A tryptophan on a helix is the most distinctive residue of this site on the target, an RCK C-terminal domain-containing protein from Cyanophyceae. The binder is an antibody Fv, numbered sequentially along each of its VH and VL chains. All structures and binding effects here are computed, and none is measured.

Target sequence: MLGRSLADLARDPRFPQGTLIIGYQAHPHEDLIIPNGSTILEQGSTILAVTKPHLVRQLIDFFTWQYPTA

Starting design: VH: QVQLQESGPGLVAPSQSLSITCTVSGFSLTKHIVNWVRQPPGKGLEWLGMIFPYGTLEYNSALKSRLSISKDNSKSQVFLKMNSLHTDDTARYYCARSDNNAAAYWGQGTTLTVSS VL: DIVLTQSPASLSASVGETVTITCRASGNIGTQLAWYQQKQGKSPQLLVYYASKLADGVPSRFSGSGSGTQYSLKINSLQPEDFGSYYCQHVYIPPLTFGGGTKLEIK

In silico complex, binder last:
Amino acid sequence: MLGRSLADLARDPRFPQGTLIIGYQAHPHEDLIIPNGSTILEQGSTILAVTKPHLVRQLIDFFTWQYPTA
Amino acid sequence: QVQLQESGPGLVAPSQSLSITCTVSGFSLTKHIVNWVRQPPGKGLEWLGMIFPYGTLEYNSALKSRLSISKDNSKSQVFLKMNSLHTDDTARYYCARSDNNAAAYWGQGTTLTVSS
Amino acid sequence: DIVLTQSPASLSASVGETVTITCRASGNIGTQLAWYQQKQGKSPQLLVYYASKLADGVPSRFSGSGSGTQYSLKINSLQPEDFGSYYCQHVYIPPLTFGGGTKLEIK
Repeated sequence: MLGRSLADLARDPRFPQGTLIIGYQAHPHEDLIIPNGSTILEQGSTILAVTKPHLVRQLIDFFTWQYPTA
Repeated sequence: QVQLQESGPGLVAPSQSLSITCTVSGFSLTKHIVNWVRQPPGKGLEWLGMIFPYGTLEYNSALKSRLSISKDNSKSQVFLKMNSLHTDDTARYYCARSDNNAAAYWGQGTTLTVSS
Repeated sequence: DIVLTQSPASLSASVGETVTITCRASGNIGTQLAWYQQKQGKSPQLLVYYASKLADGVPSRFSGSGSGTQYSLKINSLQPEDFGSYYCQHVYIPPLTFGGGTKLEIK
């Protein structure tokens, strides 16, 4: 499954408004970077996000759909 | 073994409400999306909606005003409710678990007949 | 909402023939397409996900292909157990609509 850019994900109406993606690590041994709108979020990567407590569950569900597993 | 089983009232009068229960085993509702799908006799499949691990809901836009999906994670049950039934709601109702966003495991379905 | 148009609506073929069923989407679905088989009186069964990946236990005579808006399911060397109905479904963005179905009858 191809990844989506951060700009594209942020425009998704299902993305919890008020959430910032502030870090991205493509693989466990790579440096965490500060992403921008063109950064592609790939399956199995790690993200660092800031959001309000009541949006955490919605955010997790959002990424369950975007990056599904079996 | 992943299993899903639907149960419902079988026969319901028009204008009443439907409640169908999907009981699951072999997996946790906190980790998997469950879909509802129906099939009128002799017709195709119609997606009704889905419930996410943490409770996010998506509904068929044409039916959204009459549908309600919920679950009880501790009982391993997903619920489908539909109000204001009419004869066109006669169908076999399925629940199905998504893997890789596709419906990979299906229940056997339960038949609902809406008739006076 | 994305609409899926399946063709043909029905199809008759002999054992040993190769058949192709098509599914056209009203918008780009990025290979987020599944195929299901439904035998009469039974629940649907997943055949293909991500347009081309076979689900576990599905015989290799089934194959899926396509991208963008055009998708196909191919059944090589048709067997008697393959008769039934076939449905495509997109899994791109809700609502996750199905195609209208294809009924495959074996001569």

That tryptophan, target Trp65, is initially surrounded by VH Ile33, Met50, Phe52 and Asn101 and by VL Val91 and Leu96. CDR-H2 meets target Asp61 on the same helix, CDR-H3 follows the target loop from Pro68 to Ala70, and CDR-L3 reaches target Arg14.

## Variant 1: VH 54 and 100

Our calculations indicate that VH Y54L/N100R favors complex formation, and it becomes the running best. Like the tyrosine, Leu54 in CDR-H2 lies against target Arg57, Ile60 and Asp61 and hydrogen-bonds to Asp61 through its backbone. Arg100 in CDR-H3 retains the main-chain hydrogen bond to target Thr69. These unchanged contacts do not explain the gain.

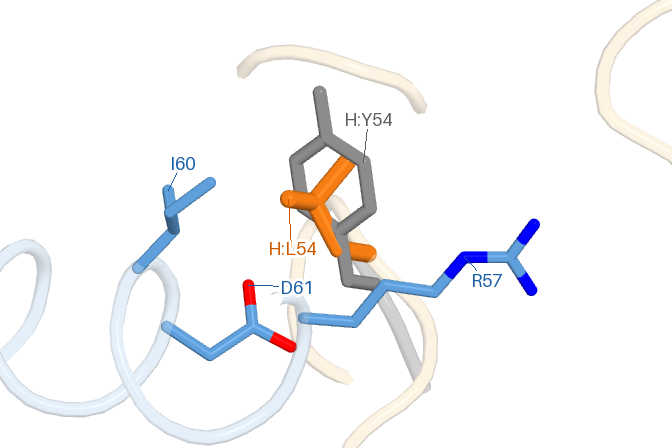
VH Y54L beside target Arg57, Ile60 and Asp61, with the old side chain gray, the new one orange and the target blue. Dashes in these pictures mark polar contacts in a single prediction; a bond that most other predictions lack is treated as absent in the text.

## Variant 2: VH 53 and 58

The predicted outcome of VH P53R/E58K is a strongly destabilized complex. In the running best, Pro53 rests on target Thr64 and Glu58 grazes target Arg14. The variant cannot be placed reliably. Losing proline's rigidity may disturb CDR-H2, or lysine may repel Arg14.

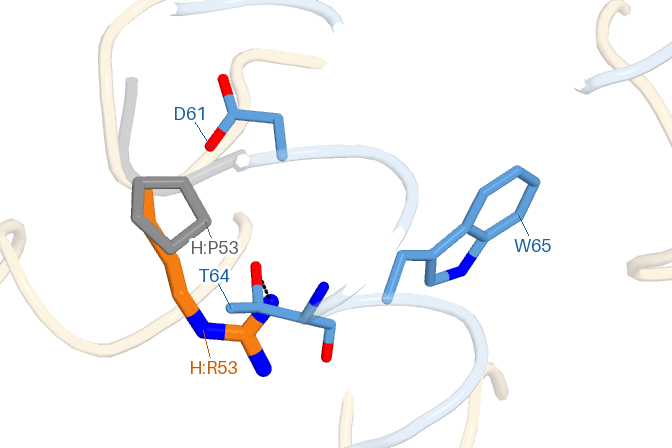
VH P53R with target Asp61, Thr64 and Trp65.

## Variant 3: VH 56 and 97

Following VH T56K/R97K, the target is expected to be bound far worse than by the running best. Thr56 contacts target Asp61 and hydrogen-bonds to it through both backbone and side chain, whereas Arg97 only skims target Ala70. No dependable binding geometry emerges. Lysine could complement Asp61 in charge but may be too long to replace the threonine hydroxyl.

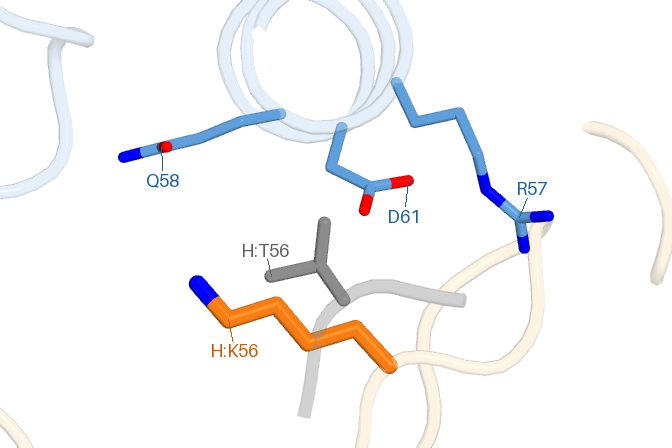
VH T56K with target Arg57, Gln58 and Asp61.

## Variant 4: VH 56

With VH T56L alone, the binder ends up binding worse in the model. Leucine keeps the packing and backbone hydrogen bond to target Asp61 but lacks the side-chain bond, and VL Pro94 loses target Arg14. This suggests that the hydroxyl matters beside the carboxylate.

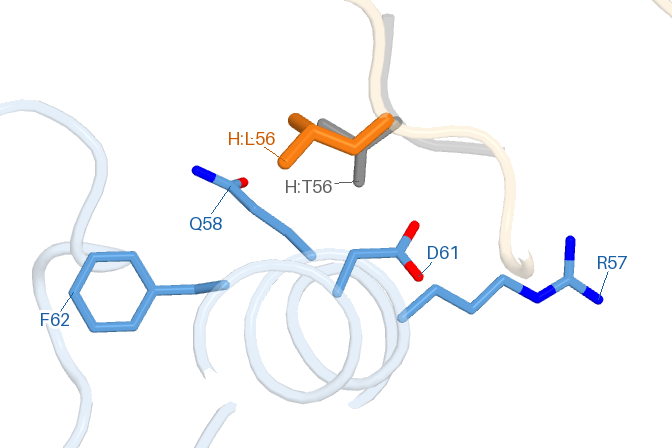
VH T56L with target Arg57, Gln58, Asp61 and Phe62.

## Variant 5: VH 97 and 100

Following VH R97Y/R100V, the complex shows impaired predicted binding. Tyr97 gives up the marginal contact with target Ala70. Val100 loses the main-chain bond to target Thr69 and merely brushes Pro68. Since asparagine and arginine both support that bond, the branched valine or the accompanying tyrosine may shift CDR-H3.

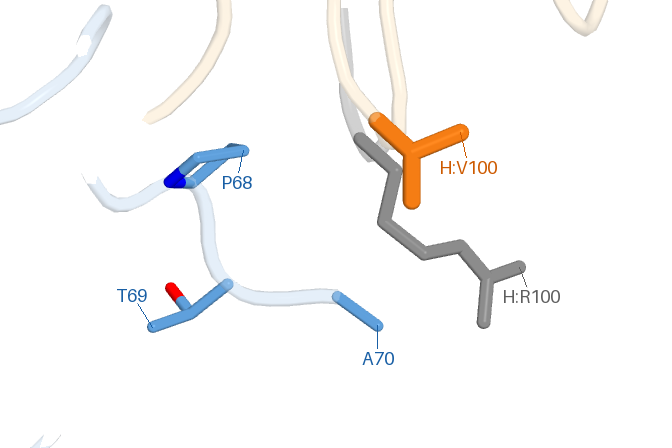
VH R100V with target Pro68, Thr69 and Ala70.

## Variant 6: VH 101

When VH N101G is applied, modelled binding weakens sharply. Asn101 hydrogen-bonds to the backbone of target Trp65 and packs against Trp65 and Pro68, while glycine only grazes Trp65. The contacts of VH Asp99 with target Ala70 and VH Arg100 with target Thr69 also disappear, suggesting that this side chain anchors CDR-H3.

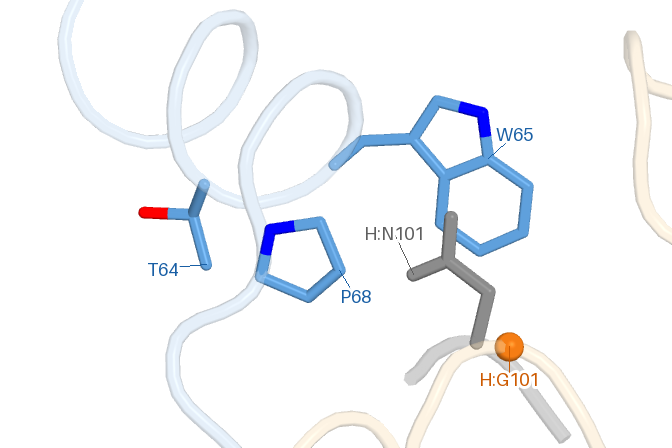
VH N101G with target Thr64, Trp65 and Pro68.

## Variant 7: VH 52 and VL 93

Our calculations indicate that VH F52G with VL I93L strongly disfavors complex formation. Beforehand, Phe52 lies against target Asp61 and Trp65, and Ile93 against target Arg14. The variant's position is uncertain. A cavity left by the phenyl ring is a likelier cause than the conservative leucine substitution.

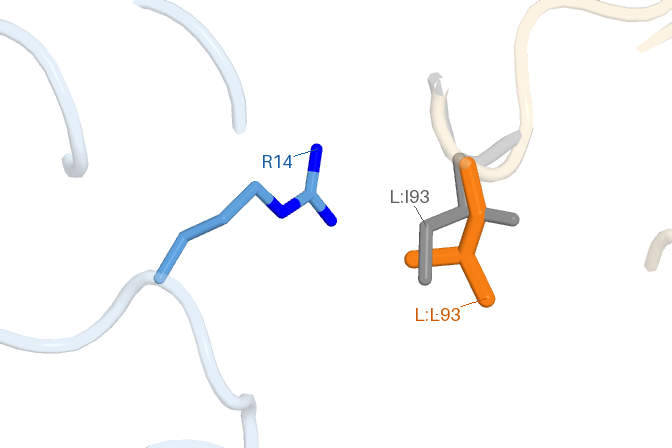
VL I93L near target Arg14, with the variant laid onto the earlier design's pose.

## Variant 8: VH 55 and VL 92

VH G55F with VL Y92A leaves the computed stability of the complex about unchanged, and the running best stands. Phe55 preserves the backbone bond to target Asp61, which needs no particular side chain. Tyr92 lightly touches target Arg14 and Trp65, and alanine only Trp65. VH Pro53 leaves target Thr64 without evident net cost.

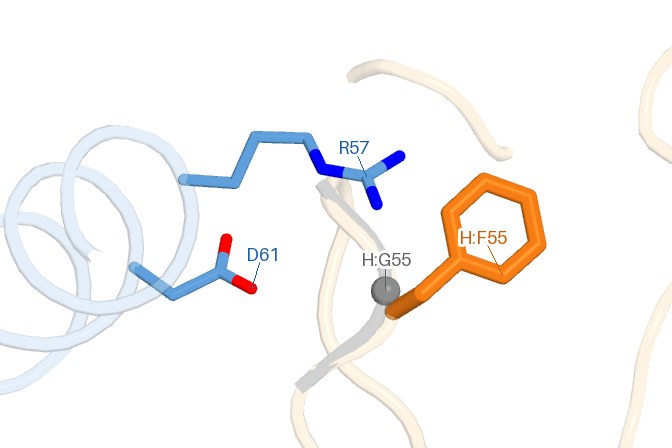
VH G55F with target Arg57 and Asp61.

## Variant 9: VH 52 and VL 50

Following VH F52L with VL Y50F, the target is predicted to be bound about as well as before, and neither substitution is retained. Leu52 keeps target Asp61 but loses Trp65, while Phe50 in CDR-L2 firms up a slight contact with target Pro68. These effects may cancel, or leucine may supply enough nonpolar bulk.

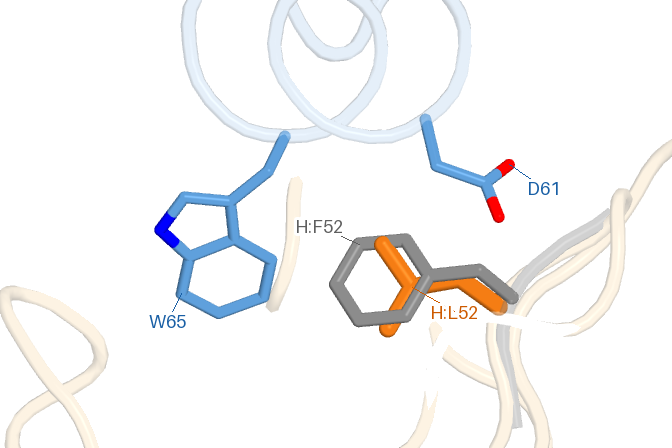
VH F52L with target Asp61 and Trp65.

## Variant 10: VH 99 and VL 50

As for VH D99N with VL Y50I, modelled binding stays about the same, and the pair is set aside. Asn99 rests on target Ala70 as aspartate does, so the charge appears dispensable. Ile50 trades a glancing contact with target Pro68 for one with Met1.

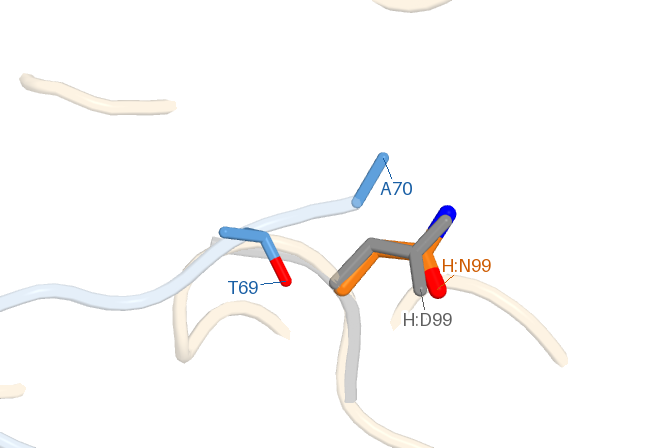
VH D99N with target Thr69 and Ala70.

## Variant 11: VH 101 and VL 96

Following VH N101R with VL L96V, the complex shows improved predicted binding, and both substitutions carry forward. Arg101 preserves the hydrogen bond to the target Trp65 backbone and the packing on Trp65 and Pro68. The smaller Val96 still meets Trp65, which gains VL Pro94 as a packing partner and loses VL Val91. The fit around the indole may improve, but neither substitution is tested alone.

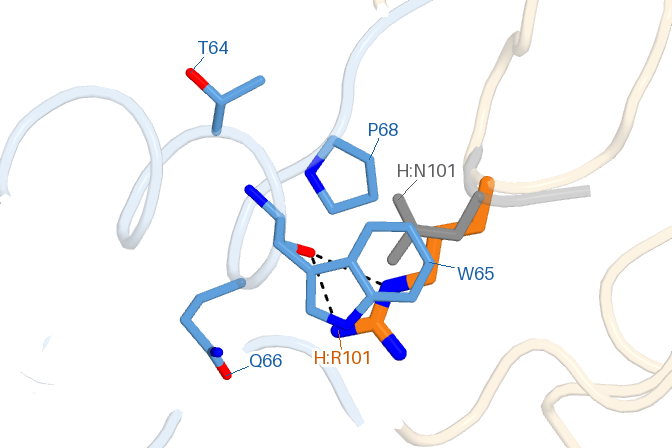
VH N101R with target Thr64, Trp65, Gln66 and Pro68.

## Variant 12: VH 54 and VL 93

When VH L54M and VL I93L are applied, binding should persist about unchanged, so the running best remains. Met54 reproduces leucine's contacts with target Arg57, Ile60 and Asp61, and Leu93, like isoleucine, just reaches target Arg14 and Trp65. Both exchanges conserve nonpolar character. A new contact between VH Ile33 and target Thr64 brings no evident benefit.

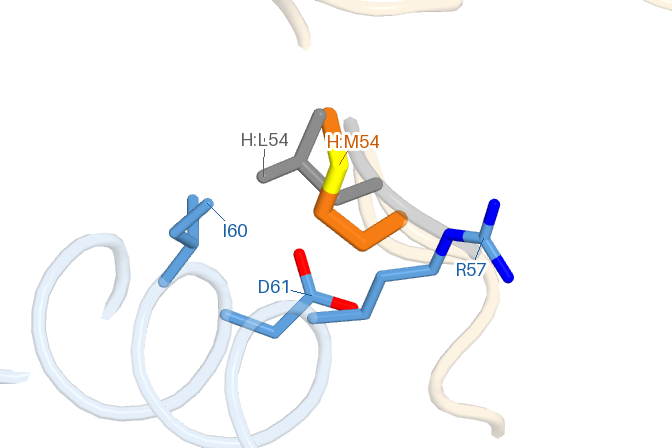
VH L54M with target Arg57, Ile60 and Asp61.

## Variant 13: VL 93

Our calculations indicate that VL I93D favors complex formation, making this the running best. Where isoleucine only skims target Arg14 and Trp65, aspartate packs against Arg14 and forms a salt bridge with it. That attraction apparently outweighs the nearby like charge of target Asp12.

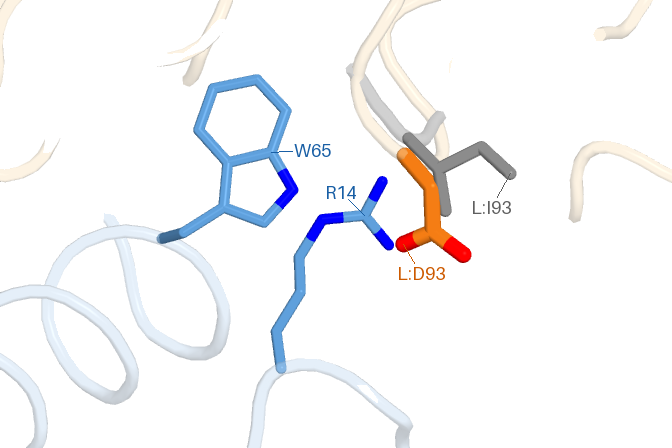
VL I93D with target Arg14 and Trp65.

## Variant 14: VH 104 and VL 32

The predicted outcome of VH A104L with VL Q32Y is a destabilized complex. Neither residue at VH 104 has a stable target contact, and Tyr32 in CDR-L1 forfeits a light touch on target Met1. VL Asp93 gains a hydrogen bond to target Trp65, but VH Asp99 and Arg100 lose their hold on target Ala70 and Thr69, respectively. Added bulk may displace CDR-H3 indirectly.

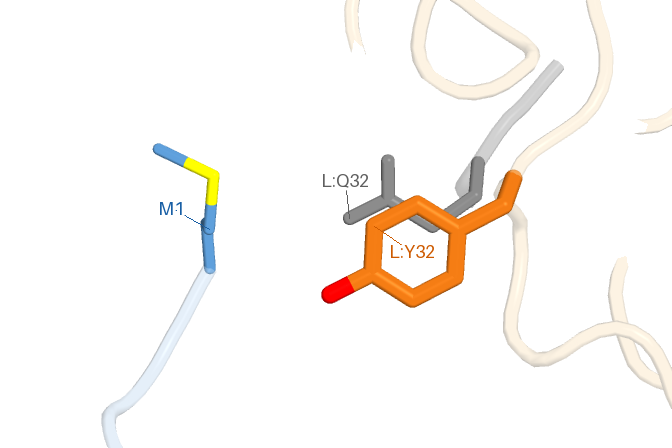
VL Q32Y with target Met1.

## Variant 15: VH 32 and VL 91

Following VH H32Y with VL V91F, the target is expected to be bound far worse than by the running best. Tyr32 in CDR-H1 loses a faint contact with target Ala70, while Phe91 packs on target Trp65, which valine only grazes. VH Arg100 shifts to target Trp65 and Pro68, abandoning Thr69 and Ala70, and VH Asp99 also leaves Ala70. The extra packing seemingly cannot compensate for the rearranged CDR-H3.

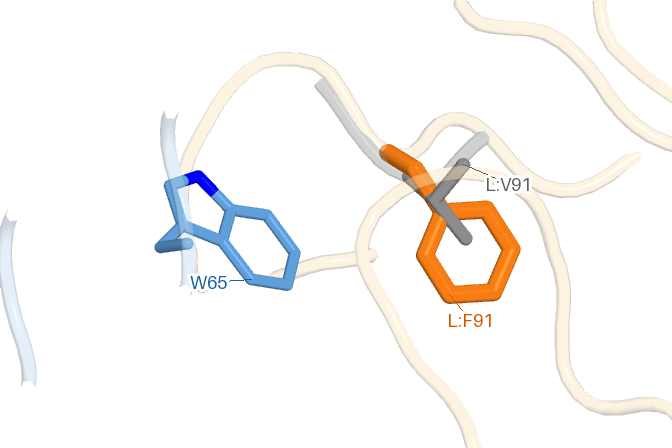
VL V91F with target Trp65.

## What the target wants

The best design overall is variant 13, combining VH Y54L/N100R/N101R with VL I93D/L96V. Its predicted binding is far better than the starting design's, and its modelled interface is moderately confident.

Final design: VH: QVQLQESGPGLVAPSQSLSITCTVSGFSLTKHIVNWVRQPPGKGLEWLGMIFPLGTLEYNSALKSRLSISKDNSKSQVFLKMNSLHTDDTARYYCARSDRRAAAYWGQGTTLTVSS VL: DIVLTQSPASLSASVGETVTITCRASGNIGTQLAWYQQKQGKSPQLLVYYASKLADGVPSRFSGSGSGTQYSLKINSLQPEDFGSYYCQHVYDPPVTFGGGTKLEIK

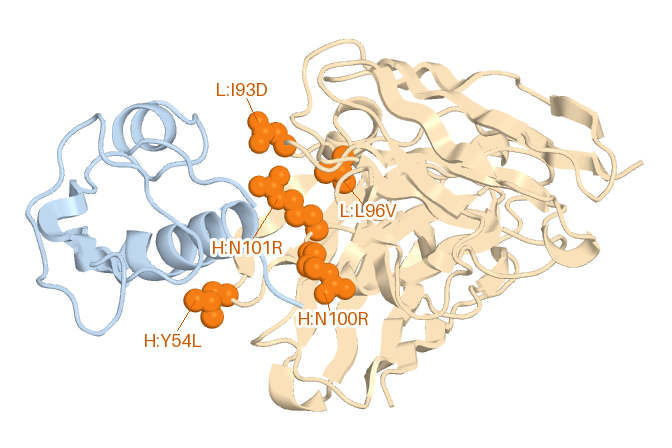
The whole final complex, with the target pale blue, the binder pale orange and side chains that differ from the start as orange spheres.

The predictions favor a nonpolar enclosure for target Trp65, built from VH Ile33, Met50 and Phe52 with VL Pro94 and Val96. VH 101 suits a side chain that both packs and hydrogen-bonds to the Trp65 backbone, as arginine and asparagine do. Target Asp61 favors the backbone of VH 54 to 56 and the Thr56 hydroxyl, with leucine or methionine at VH 54 covering target Ile60. Target Arg14 favors aspartate at VL 93, the only gain traced to a single substitution.

The predictions disfavor glycine at VH 101, leucine at VH 56, and changes that pull VH 99 and 100 away from target Thr69 and Ala70. Glycine at VH 52, basic substitutions in CDR-H2 and added bulk around CDR-H3 also warrant caution, although that evidence comes only from paired substitutions.